Side-chain swaps in an antibody Fv against dihydrofolate reductase

The target was dihydrofolate reductase from Eubacteriales: MDLIVAVSSNWAIGKDNDLLFSLKTDMKYFRQNTLEKTVILGRKNLDSFPGGRPLPKRENLVLTHDPAFAREGAVICRSKAEIMDKIADQDPDRVMVIGGAEIYRLFLKDCRRAYVTRIDAAVEDADCFFPNLEEDPDWICTSVSEPMTENGLTFRFCIYENSACFA

The starting Fv, with each chain numbered sequentially: VH: QVQLVESGPGLVQPSQSLSITCTVSGFSLSTVPLHWVRQSPGKGLEWLGVIFVFGKKYYNAAFISRLSITKDNSKSQVFFKMNSLQPNDTAVYYCDRGPTPSQPVGYWGQGTLVTVSA VL: DVLMTQSPLSLPVSLGDQASISCRSSQTLLFFGGNSYLEWYLQKPGQSPKLLIYKASNREYGVPDRFSGSGSGTDFTLKISRVEAEDLGVYYCFQRNPKYRTFGGGTKLEIK

Nothing was assayed, so all structures and effects on binding are a model's predictions.

The first design made the swap H:S30T in CDR-H1 (H: and L: mark the heavy and light chains; target residues have no prefix). The serine only grazed V144. In silico, the design tied with the start and was dropped. Threonine stayed just as peripheral, so its methyl group probably had little to bury against.

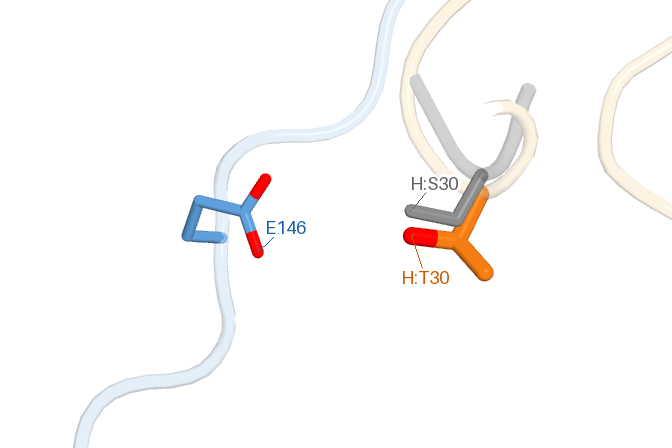
H:S30T near E146, with the old side chain gray, the new one orange and the target blue. Only one of the repeated predictions is pictured each time, with dashes for its possible hydrogen bonds; the text counts only contacts that most of the models share.

H:S102F changed a CDR-H3 serine that had no stable contact with the target. It was predicted to strengthen binding greatly and became the best design so far. The ring lay against Y29, S143, V144, S145, F157 and I159, while the residue's backbone hydrogen-bonded to S143. Nearby, H:T100 gained a hydrogen bond to S143, and H:Q103 one to the V144 backbone. The phenylalanine probably covered a partly hydrophobic patch and anchored the loop, positioning its polar neighbors.

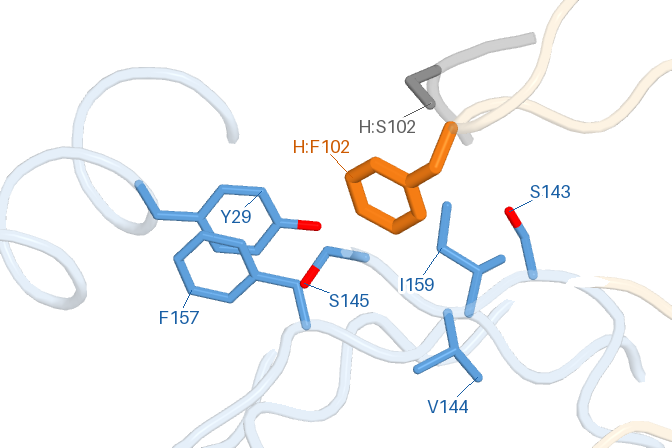
H:S102F among Y29, S143, V144, S145, F157 and I159, with the old binder laid onto the new pose.

Next, H:Y58F removed the hydroxyl from a CDR-H2 tyrosine resting on I140. Predicted binding was unchanged, and tyrosine stayed. Phenylalanine kept the same contact, suggesting that the hydroxyl contributed little.

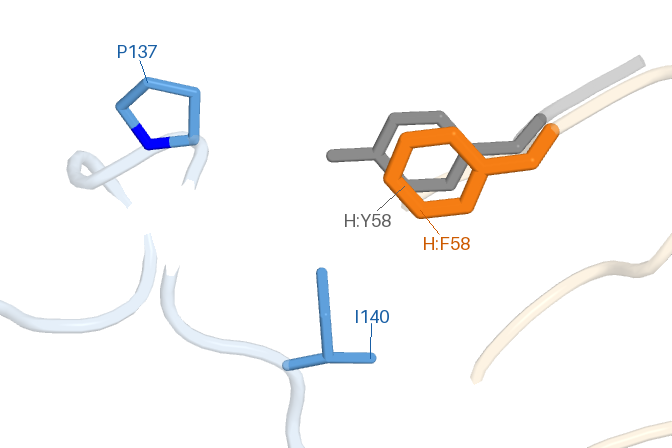
H:Y58F beside P137 and I140.

In CDR-H1, H:P33M replaced a proline that sat against T142. This design underperformed the best design so far in silico. Methionine still reached T142, but H:F54 lost contact with C158. A long, flexible side chain may have fitted this spot poorly.

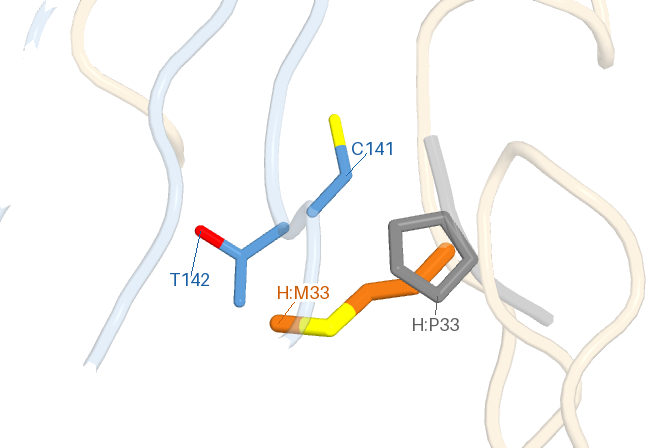
H:P33M beside C141 and T142.

L:G33R put arginine in place of a CDR-L1 glycine that skimmed D91 and P92. The model found binding about equally likely, so glycine was kept. Arginine leaned on P92, and L:F31 gained a backbone hydrogen bond to R112. No salt bridge appeared despite the nearby aspartates, which may explain why the charge added little.

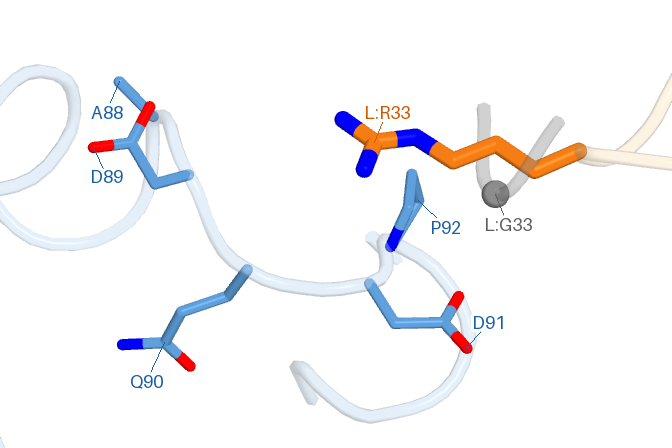
L:G33R near A88, D89, Q90, D91 and P92.

H:F102L exchanged the ring spanning Y29, S143 to S145, F157 and I159 for an aliphatic side chain. The swap was predicted to weaken binding. Leucine reached only S143 and I159, and the hydrogen bonds from H:T100 and H:Q103 disappeared. Hydrophobicity alone was apparently insufficient without the ring's broad, flat shape.

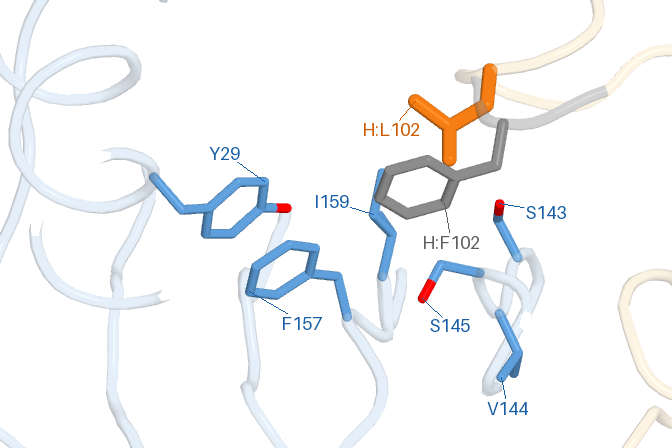
H:F102L among Y29, S143, V144, S145, F157 and I159.

In CDR-L3, L:K99N shortened a lysine that hydrogen-bonded to the P137 backbone and lay along I140 and S163. By the model, this design was far less likely to bind. Asparagine lost the hydrogen bond and only brushed I140 and S163. The heavy chain also suffered, as H:K56 let go of E134 and H:F102 lost its backbone bond to S143. Lysine's reach probably helped seat the whole Fv.

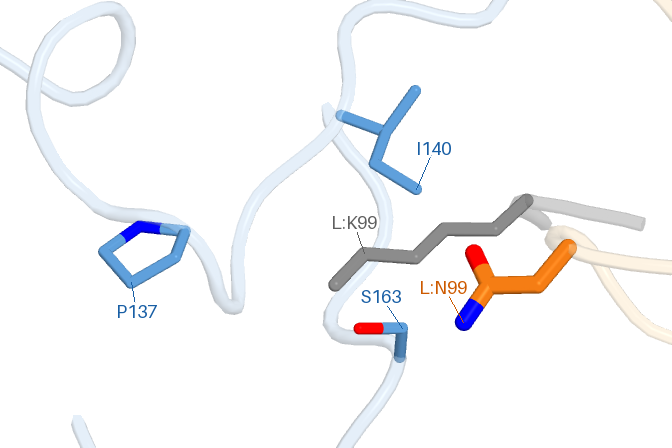
L:K99N near P137, I140 and S163.

L:F32G removed a CDR-L1 ring that touched P92 and R112. It outperformed the best design so far in silico and took its place, carrying H:S102F along. Glycine formed a backbone-to-backbone hydrogen bond with C165, while L:F31 gained contact with E161 and L:Y37 hydrogen-bonded to it. Losing bulk and gaining flexibility probably let the loop settle more closely.

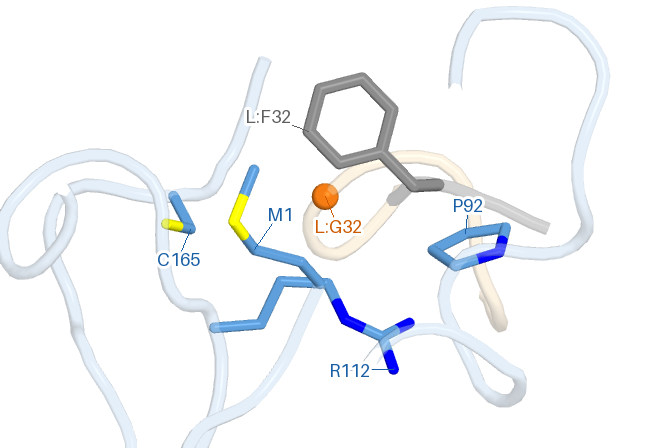
L:F32G with M1, P92, R112 and C165.

H:F102W enlarged the ring that contacted Y29, S143 to S145, F157 and I159. Binding was predicted to weaken. Tryptophan kept most of those contacts but lost Y29, and neither its backbone nor H:T100 hydrogen-bonded to S143. The larger ring may have nudged the loop out of position.

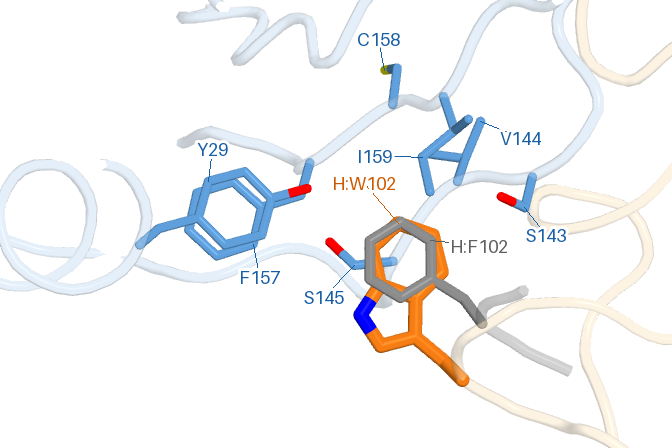
H:F102W among Y29, S143 to S145 and F157 to I159.

One residue earlier, H:P101I replaced a proline resting on I159. The design performed about as well in silico and was not kept. Isoleucine touched both I159 and R113, but L:Y37 lost its hydrogen bond to E161. The gain and loss may have canceled.

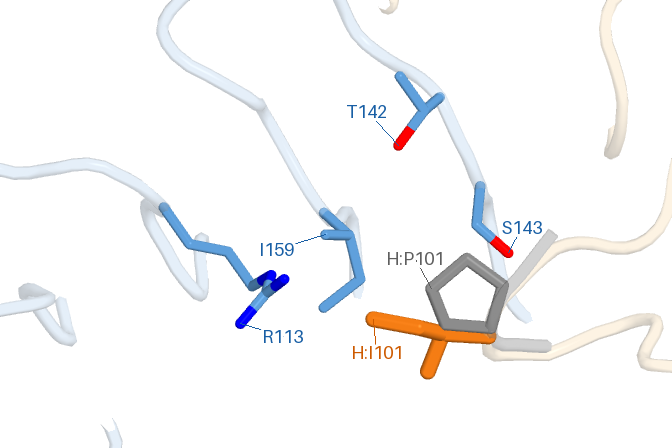
H:P101I near R113, T142, S143 and I159.

L:L30V trimmed a CDR-L1 leucine in glancing contact with C165, F166 and A167. The model saw no real change in binding, and leucine stayed. Valine still brushed C165 and F166, so this side chain probably contributed little. The bond from L:Y37 to E161 vanished again, suggesting that it was dispensable.

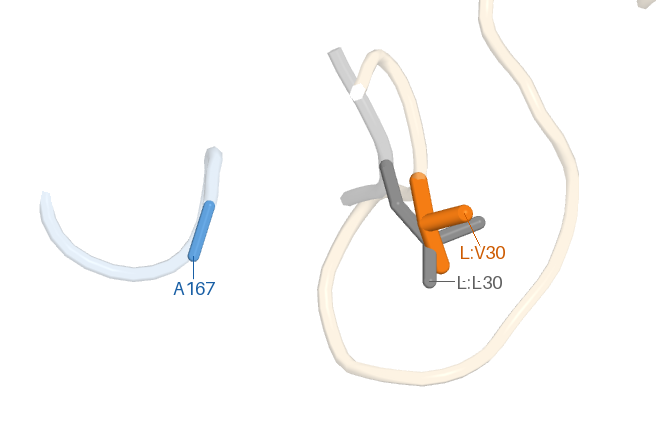
L:L30V near A167.

H:T31G removed the side chain from a CDR-H1 threonine that both rested on V144 and shared a backbone hydrogen bond with it. The model rated the design less likely to bind. The hydrogen bond survived, but the packing against V144 went, as did the contact of H:F54 with C158. Threonine probably supplied useful surface and restrained the loop.

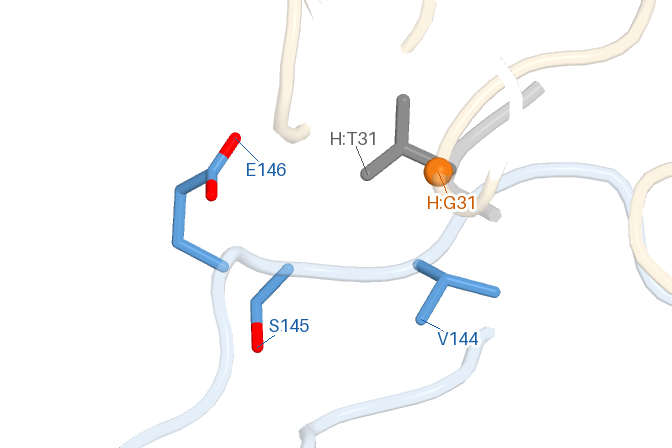
H:T31G beside V144, S145 and E146.

H:F102Q put a polar amide in place of the ring lying on Y29, S143 to S145, F157 and I159. It underperformed in silico. Glutamine hydrogen-bonded to S143 but otherwise contacted only I159, and H:T100 no longer sat snugly against S143. A polar bond evidently could not replace the surface that phenylalanine buried.

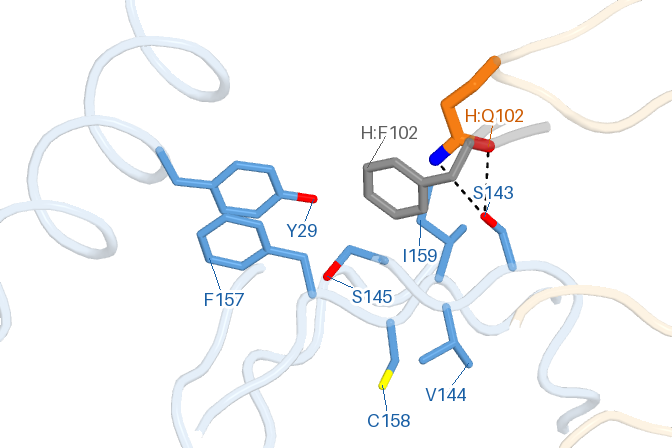
H:F102Q among Y29, S143 to S145 and F157 to I159.

In CDR-H2, H:K56Y replaced a lysine that lay against E134 and hydrogen-bonded to the backbones of E134, D136 and W139. This swap was predicted to weaken binding. Tyrosine lost those bonds and rested on I140 instead, while the H:F54 contact with C158 and the L:Y37 bond to E161 also disappeared. Clustered backbone carbonyls probably suited lysine's ammonium group better than a phenol.

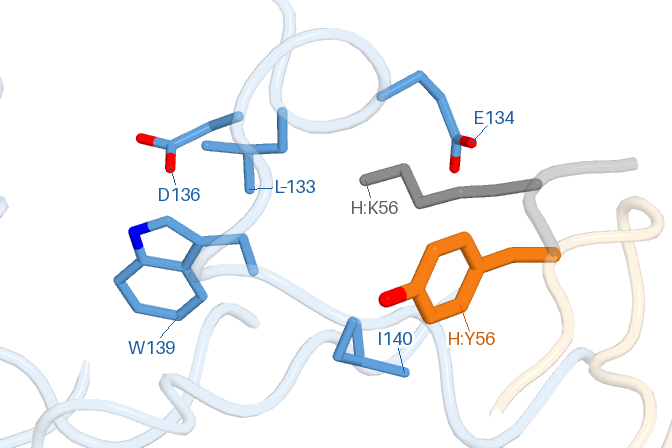
H:K56Y near L133, E134, D136, W139 and I140.

H:P33I returned to the proline against T142. In silico it matched the best design so far, and proline was retained. Isoleucine kept the T142 contact, while H:T31 gained contact with E146 but lost its backbone bond to V144. Together with the methionine result, this suggested that the site tolerated compact side chains better than long ones.

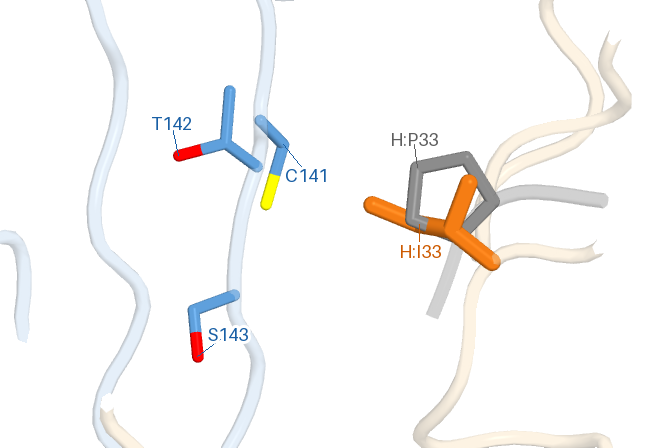
H:P33I beside C141, T142 and S143.

The best design overall was H:S102F + L:F32G, which far outperformed the start in silico and had a confidently predicted interface: VH: QVQLVESGPGLVQPSQSLSITCTVSGFSLSTVPLHWVRQSPGKGLEWLGVIFVFGKKYYNAAFISRLSITKDNSKSQVFFKMNSLQPNDTAVYYCDRGPTPFQPVGYWGQGTLVTVSA VL: DVLMTQSPLSLPVSLGDQASISCRSSQTLLFGGGNSYLEWYLQKPGQSPKLLIYKASNREYGVPDRFSGSGSGTDFTLKISRVEAEDLGVYYCFQRNPKYRTFGGGTKLEIK

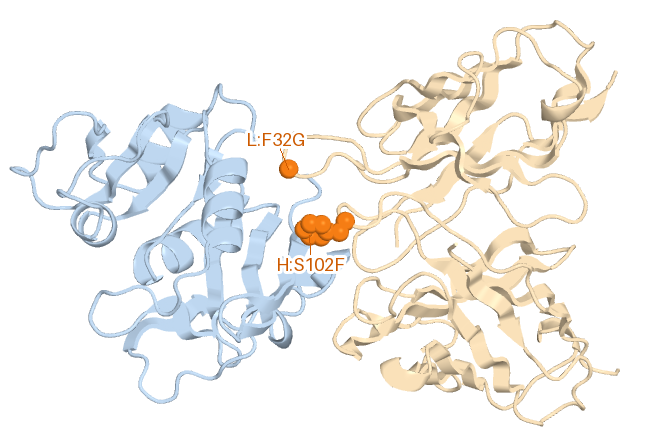
The final complex, with the target pale blue, the binder pale orange and the changed side chains as orange spheres.

The predictions favored a binder that covered the target's strand residues I140 to V144 and F157 to E161 and held the neighboring backbone with hydrogen bonds. Phenylalanine at H:102 brought the largest gain, filling the patch by Y29, F157 and I159 better than serine, leucine, tryptophan or glutamine. Lysines were favored at L:99, reaching the P137 backbone, and at H:56, reaching the backbone of E134, D136 and W139. Threonine at H:31 and proline or isoleucine at H:33 suited V144 and T142, while glycine at L:32 suited the approach to C165. H:F54 and L:F31 also made broad contacts, though neither was varied.

The swaps tried at H:30, H:58, H:101, L:30 and L:33 made little predicted difference. The model argued against shortening L:K99 above all, and also against tyrosine at H:56, glycine at H:31, methionine at H:33 and a bulky ring at L:32.